Minibinder variants against a bacterial hydrolase-like protein

The target is a bacterial KANL3/Tex30 alpha/beta hydrolase-like domain-containing protein.

Target sequence: MTDSFEVEGRPVSWVRDGALRGRPMVVLAHGAGAPYTHPFMVGAAEGLAARGCCVVRFHFPYMEAAQREGKKKGPDPQRRLLATWRAMLDRAVAMRGRGPLVIGGKSMGGRMASMLLAAGDAPEAVGAVYLGYPLHPPGKPEKLRADHLADVPVPQLFVQGAKDKLCDPARLRPVLRKLKDVEHLELEGADHSLARSRKTPMAEADVWLDAVADFVRRVSA

Starting binder sequence: SDKADLASLGVTPQQFQDLIDAIENEKGWDEAFASALSNITDPDKFTLLAEAALYMMESARARRRAR

In silico complex, binder last:
């Protein structure tokens, strides 16, 4: 199912994979450089749907505009990213039925979900999933985007490539040790795309798809 | 620094200044970002530029609140 709505007068779209009734819903936001139609996002949604989830993907406004205009655009300011996340979450809650709700995403999209949760603006969610959490900017491993993570009131799953340029494992581990309810899957040899090779980007996806689906089942019980 | 990080992605000093100006003035963002991308052909480098730019915007907003 596919539909659209507006955030601050800007069109966005969403798509749903898998049956809705009797299933946990997972809302996944895209990373900064790729639409929800990117193979990673499609593979995540289809893979989790095959594992018993109802998966919702959506565009942030800058990405929707980029796709419609055939241009690359820089990310929306954080305020608009968060507003879009909340607006999509309202729609997901309305659709959810009897199933629980997990939120997260790739890179930026997951980080924005974590900020929404830490602010108390996603009280409906029972868990968070980060696919390549962008802990620090490239080349600045000391500048952490982590202070809010302790305020996230739900279990958090971090799926990280060991060679991710936006998430140094040595910087991540101390952050995770301070969190009350956290799980961490480190993918040896993988980069920010959760893959060892861009030629076969989904070759190891069953490993983390299984882990994510298992996490979703556990936090949903 | 932000300059050194962006230079490693192929962003020139003028493109960097244009990004800074766009962030500080809250205007011309799309043009400045598109210009910085003009030297970037690798899709993974697009993601790195976007994440660096988000960090710069967040930092600028924090500085404005502290004043």
């Amino acid at each position: 199912m596919t539909d659209s709505f507006e955030v601050e007068g800007r069109p966005v779209s969403w798509v749903r994979d898998g049956a809705l009734r009797g299933r946990p819903m997972v809302v996944l936001a895209h990373g900064a450089g790729a639409p929800y139609t990117h193979p990673f996002m499609v593979g995540a949604a289809e893979g989790l749907a095959a594992r018993g989830c109802c998966v919702v993907r959506f565009h942030f406004p800058y990405m929707e505009a980029a796709q419609r205009e055939g241009k690359k655009k820089g990310p929306d300011p954080q305020r608009r990213l968060l507003a879009t996340w909340r607006a999509m979450l309202d729609r997901a809650v309305a659709m959810r039925g009897r199933g629980p709700l997990v939120i997260g995403g790739k890179s930026m999209g997951g980080r924005m979900a974590s900020m929404l949760l830490a602010a108390g603006d996603a009280p409906e969610a029972v868990g968070a999933v980060y696919l390549g959490y962008p802990l620090h900017p490239p080349g600045k491993p000391e500048k952490l985007r982590a202070d809010h993570l302790a305020d996230v009131p739900v279990p958090q799953l971090f799926v990280q490539g060991a060679k991710d340029k936006l998430c140094d494992p040595a910087r991540l581990r101390p952050v995770l040790r301070k969190l009350k309810d956290v799980e961490h899957l480190e993918l040896e040899g993988a980069d920010h795309s959760l893959a060892r090779s861009r030629k076969t980007p989904m070759a190891e996806a069953d490993v983390w798809l299984d882990a994510v689906a298992d996490f979703v089942r556990r936090v949903s019980a | 620094s932000d300059k050194a990080d962006l230079a490693s992605l192929g962003v020139t000093p003028q493109q960097f200044q244009d990004l800074i100006d766009a962030i500080e003035n809250e205007k011309g963002w799309d043009e400045a970002f598109a210009s910085a991308l003009s030297n970037i052909t690798d899709p993974d480098k697009f993601t790195l530029l976007a994440e660096a730019a988000l960090y710069m915007m967040e930092s600028a907003r924090a500085r404005r609140r502290a004043r």

All structures and outcomes described here are computed predictions, and none has been measured in an experiment.

1. How does the starting binder, the first parent, respond to E51G and L54Y in helix 4? Result: The variant ranks far lower. In the parent, E51 hydrogen-bonds to target S107 and the M108 backbone and forms a salt bridge with target R145, while binder L54 rests on target P75 and M108. The variant cannot be placed reliably on the target, and this trial alone cannot separate the two mutations.

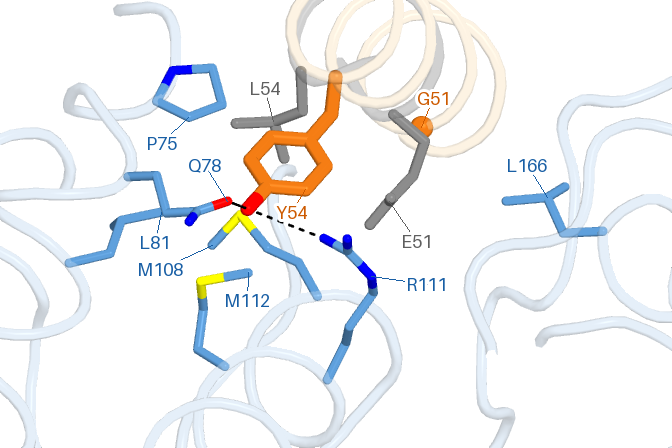
E51G and L54Y near target P75, M108 and L166, with old side chains in gray, new ones in orange and target residues in blue. The close-ups each come from a single predicted structure, whose polar contacts are dashed; some don't hold up in repeat predictions, and the text doesn't count them.

2. What does E51G do by itself? Result: It ranks far below the parent, again without a dependable bound structure. Glycine has no side chain to reach target S107, R145 or L166, and it tends to destabilize helices. Either effect could contribute to the loss.

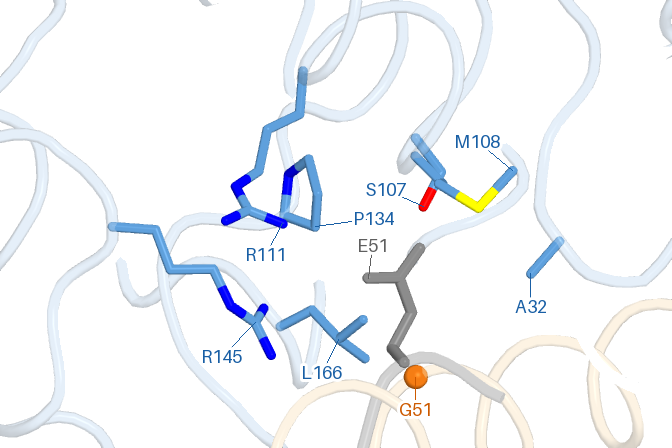
E51G among target S107, M108, R145 and L166.

3. What happens when W29Y in helix 3 is paired with A52F in helix 4? Result: This design is expected to be a much stronger binder and becomes the parent. Tyrosine does what tryptophan did, lying against target G74 and hydrogen-bonding to the P75 backbone. F52 only grazes target P138, where alanine sat closely, and the salt bridges from binder D5 to target K140 and from binder D30 to target K73 disappear. These contacts do not explain the gain, and neither mutation can be credited alone.

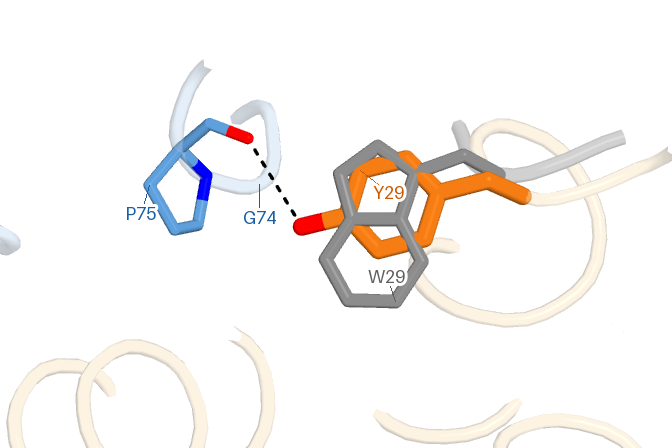
W29Y beside target G74 and P75.

4. How do L37E in helix 3 and D42W in the following loop fare? Result: Together they rank far lower. The parent's L37 lies against target K72 and its D42 pairs with target R198, but the variant's placement is too uncertain to assign contacts. Trading a charge partner of arginine for a bulky neutral ring is a plausible cost, though L37E may also contribute.

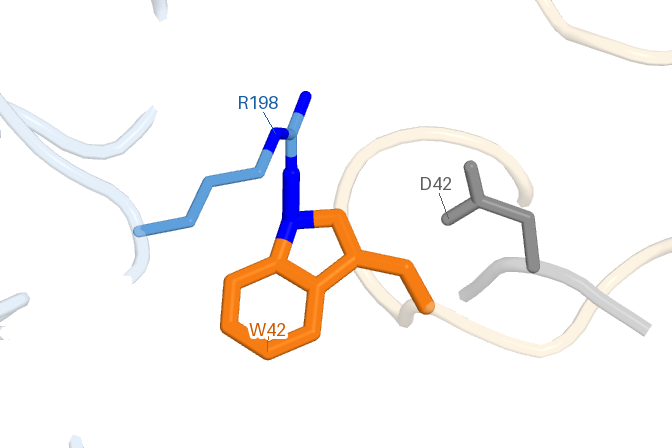
D42W beside target R198.

5. What is the effect of M57F in helix 4? Result: A much weaker binder is expected. Phenylalanine keeps methionine's contact with target P77, while neighboring binder E58 loses touch with target Q78. A rigid ring may fit this spot less well than a flexible chain, although the small change in contacts hardly accounts for so large a drop.

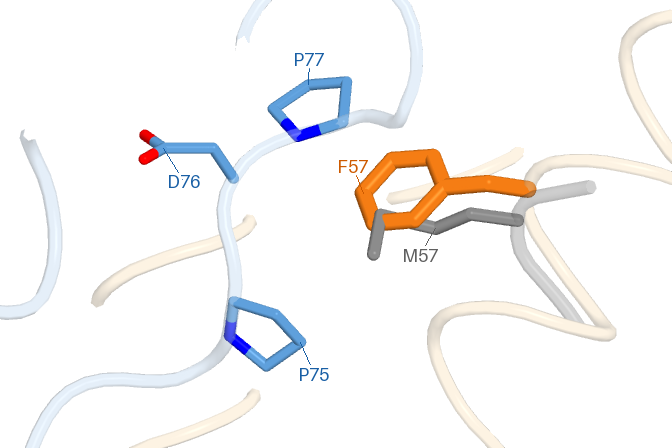
M57F next to target P75, D76 and P77.

6. What about D5M in helix 1 together with M57A? Result: The pair ranks far lower. M5 settles against target P138, which aspartate only brushed, but A57 is too short to hold target P77. Binder Y29 shifts onto that proline, giving up target G74 and its hydrogen bond to the P75 backbone, and binder E26 gains a salt bridge with target R79. The rearrangement may stem from the gap at position 57, but the mutations are not tested separately.

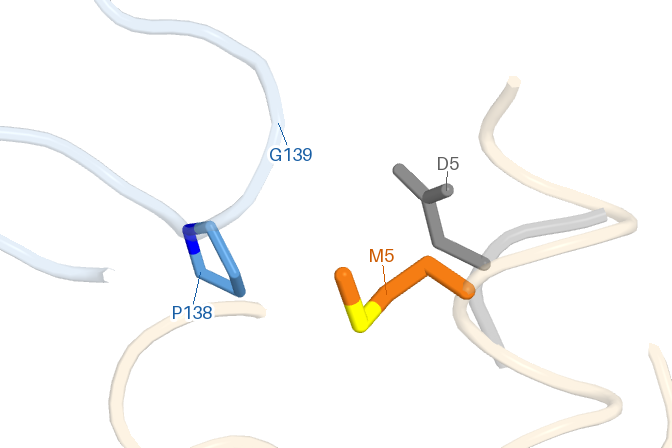
D5M near target P138 and G139.

7. Where does E58T, in helix 4, leave the design? Result: It ranks about level with the parent, which is kept. Threonine gives up the salt bridge to target R111 and only skims target Q78. Binder E51 pairs with R111 instead, leaving target S107, R145 and L166, and binder D30 regains target K73. The new charge pairs may offset the losses, suggesting some freedom in how this polar network is arranged.

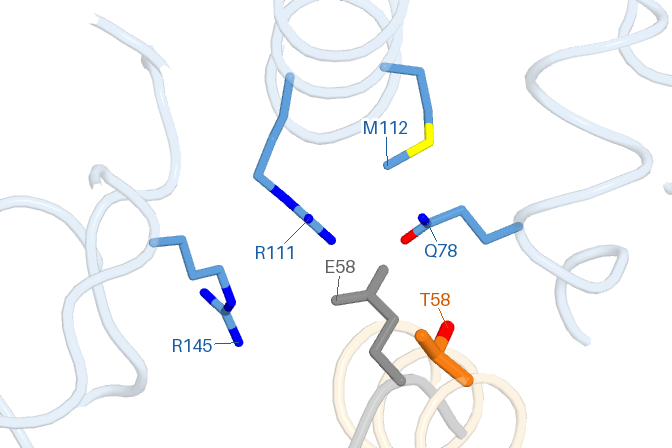
E58T with target Q78, R111, M112 and R145.

8. What follows from combining E51V and M57R? Result: The variant is expected to be a far weaker binder. Valine loses glutamate's polar links to target S107 and R145 and scarcely reaches L166. R57 stays on target P77 and adds a hydrogen bond to the P75 backbone. Given the outcome of E51G, removing the glutamate is a likely cause, though the arginine may share responsibility.

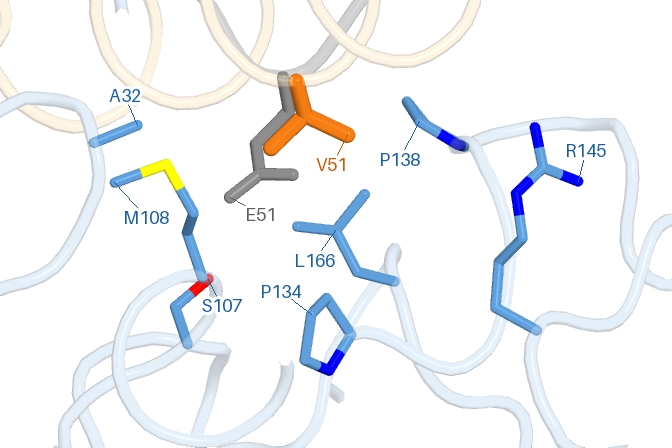
E51V among target S107, R145 and L166.

9. How does A50R in helix 4 compare with the parent? Result: It ranks far lower. Alanine's methyl group fits against target A32 and P75, whereas the arginine variant yields no trustworthy binding arrangement. The space is probably too tight for a long, charged side chain.

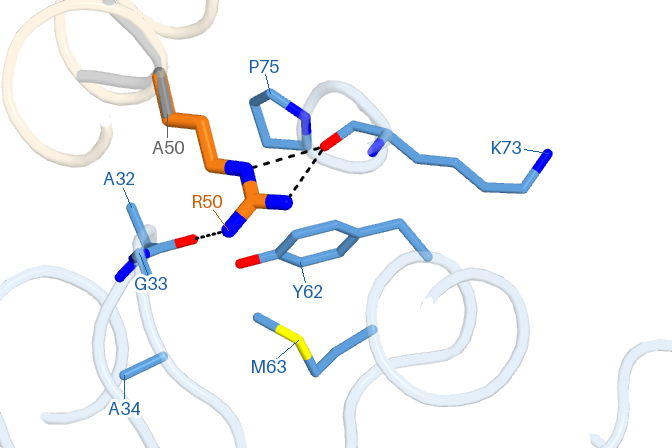
A50R near target A32, G33, K73 and P75.

10. And what of A50I at the same position? Result: This also ranks far below the parent. Isoleucine touches target A32 and P75 just as alanine does, so the contacts alone give no explanation. Since isoleucine is uncharged, bulk is the likelier problem, perhaps compounded by branching that suits a helix less well.

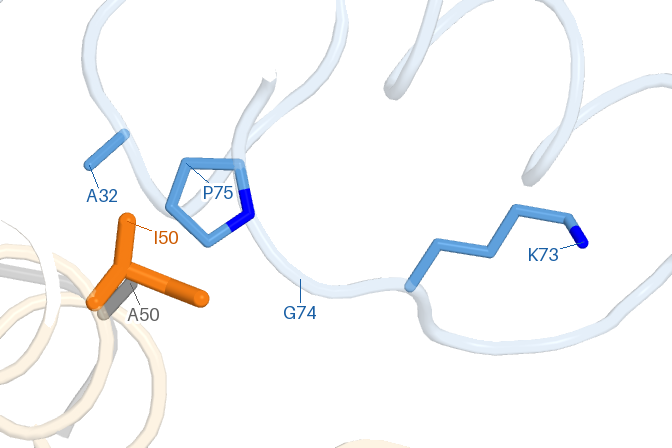
A50I beside target A32, K73, G74 and P75.

11. What comes of M57L with R61E, both in helix 4? Result: The ranking is essentially unchanged, and the parent stays. Leucine trades methionine's contact with target P77 for a light touch on P75 and D76. Binder R61 only grazed target R79, and E61 finds no lasting partner. In this pairing at least, a medium-sized aliphatic side chain seems acceptable at position 57.

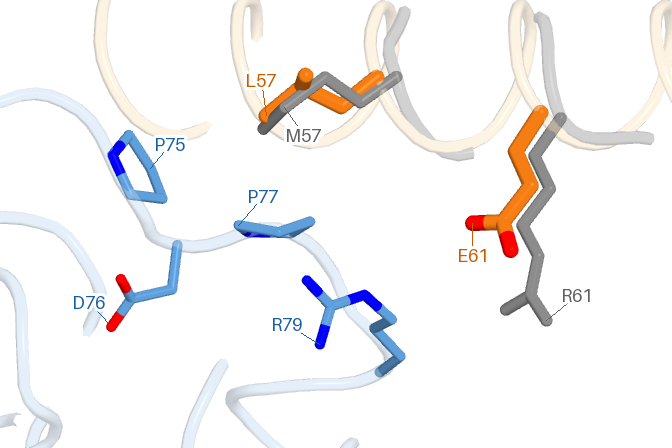
M57L and R61E with target P75, D76, P77 and R79.

12. How does the design respond to F52W in helix 4? Result: It is expected to bind about as well as the parent, and F52 is retained. Either ring makes only glancing contact with target P138, so the larger one appears to add little. A new backbone hydrogen bond from binder I40 to target K72 brings no evident advantage.

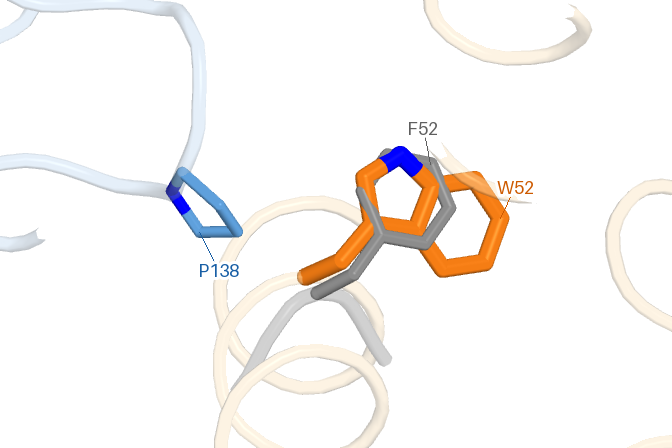
F52W beside target P138.

13. What does A50K do? Result: The design ranks far lower. Lysine keeps alanine's contacts with target A32 and P75 and adds a hydrogen bond to the K73 backbone, but binder F46 comes away from target G33. With arginine, isoleucine and lysine all faring poorly, the simplest inference is that position 50 needs to be small for the helix to sit close.

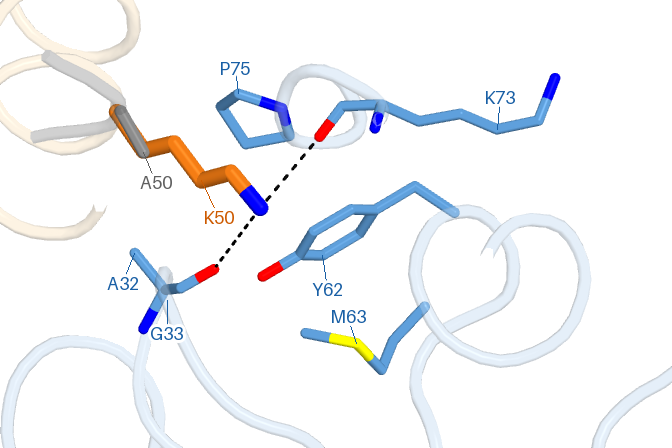
A50K near target A32, G33, K73 and P75.

14. How do Y29F and L54V perform together? Result: A weaker binder is expected. F29 lies against target G74 and P75 but has no hydroxyl for the backbone hydrogen bond. The shorter V54 keeps target P75 and no longer reaches target M108. Either the lost polar link or the reduced hydrophobic packing could be responsible.

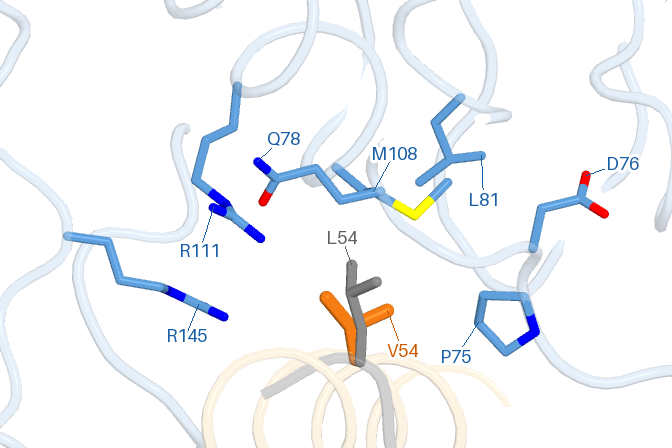
L54V among target P75, L81 and M108.

15. What is the outcome of D5I in helix 1? Result: It ranks higher and is carried forward. Aspartate only brushed target P138 and G139, whereas isoleucine sits against G139 and K140. Binder F52 also closes onto target P138 and K140. A nonpolar side chain may help cover this loop, including the lysine's hydrocarbon stem. The earlier D5M came with M57A, so it does not test that idea cleanly.

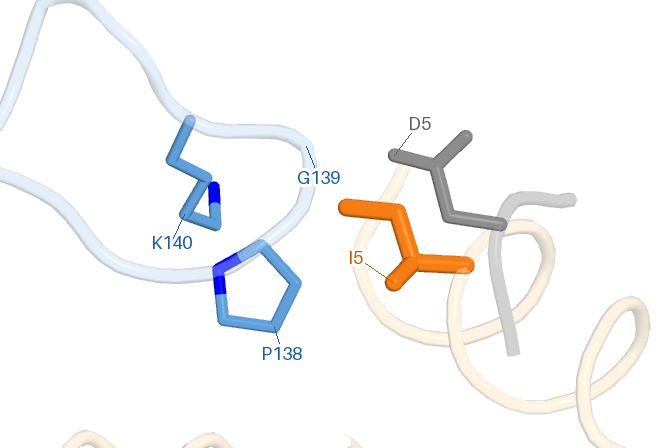
D5I next to target P138, G139 and K140.

16. What happens with L37A in helix 3? Result: The variant is expected to be a stronger binder and becomes the parent. Leucine's packing against target K72 gives way to a backbone hydrogen bond with the same residue. Binder E51 gains contact with target P138, while binder F33 loses target P75. The smaller side chain probably lets the main chain approach more closely.

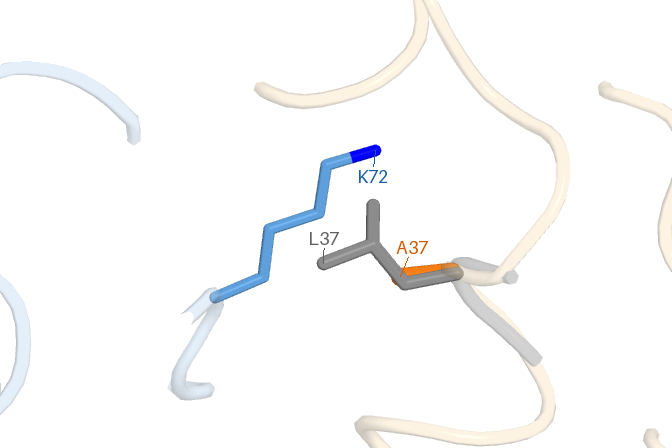
L37A beside target K72.

17. Where does D44E, in helix 4, rank? Result: It ranks about the same as the parent and is not adopted. D44 pairs with target R198 but sits near the like charge of target D191. The longer glutamate keeps R198, avoids D191 and adds a salt bridge to target K165. These favorable-looking changes may count for little if water screens the charges.

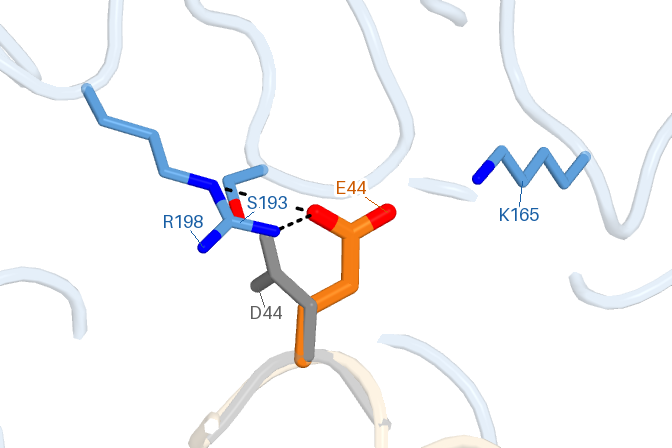
D44E with target K165, S193 and R198.

18. How does D44Q fare? Result: Predicted binding is again about unchanged, so D44 stays. Neutral glutamine hydrogen-bonds to target D191 and rests against target R198 without a salt bridge. Relief of repulsion may balance the lost attraction, or the position may simply be tolerant of polar side chains.

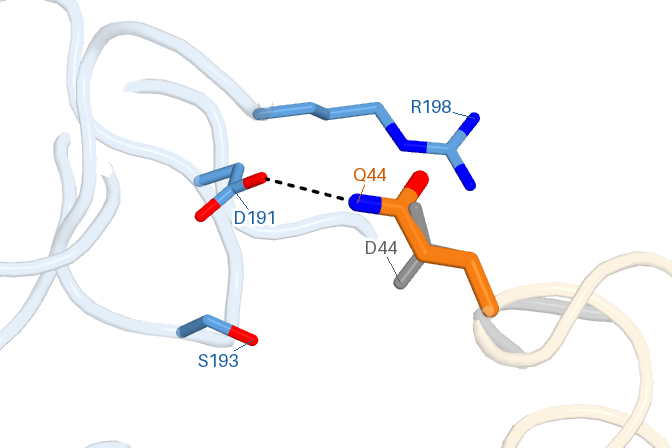
D44Q with target D191, S193 and R198.

The best design overall carries D5I, W29Y, L37A and A52F. It ranks far higher than the starting binder, and its interface is predicted with confidence.

Final binder sequence: SDKAILASLGVTPQQFQDLIDAIENEKGYDEAFASAASNITDPDKFTLLAEFALYMMESARARRRAR

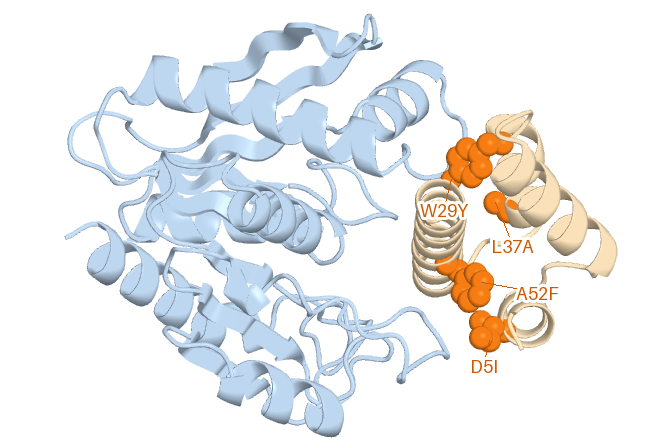
The final complex, with the target in pale blue, the binder in pale orange and the side chains that differ from the start as orange spheres.

What does this target want from a binder? The predictions favor a closely seated helix 4 with a small alanine at position 50, against target A32 and P75, and a glutamate at 51, within reach of target S107 and R145. Alongside these, the best design has medium-sized hydrophobic side chains: L54 on target P75, L81 and M108, and M57 on target P75 and P77.

On the target loop from K72 to P75, the predictions favor alanine at binder position 37, which makes a backbone hydrogen bond. Binder Y29 offers that loop both a ring and a hydrogen-bond donor. On the target loop from P138 to K140, they favor nonpolar cover from binder I5, accompanied by an aromatic residue at 52. The gain from Y29 and F52 is established only for the pair. Binder D42 and D44 face target R198, though position 44 also accepts glutamate or glutamine, and position 58 tolerates threonine.

The predictions argue most clearly against enlarging binder A50, removing the side chain of E51 or placing phenylalanine at 57. Paired mutations also suggest caution about losing the charge of D42 or the hydroxyl of Y29, and about shortening L54 to valine or M57 to alanine.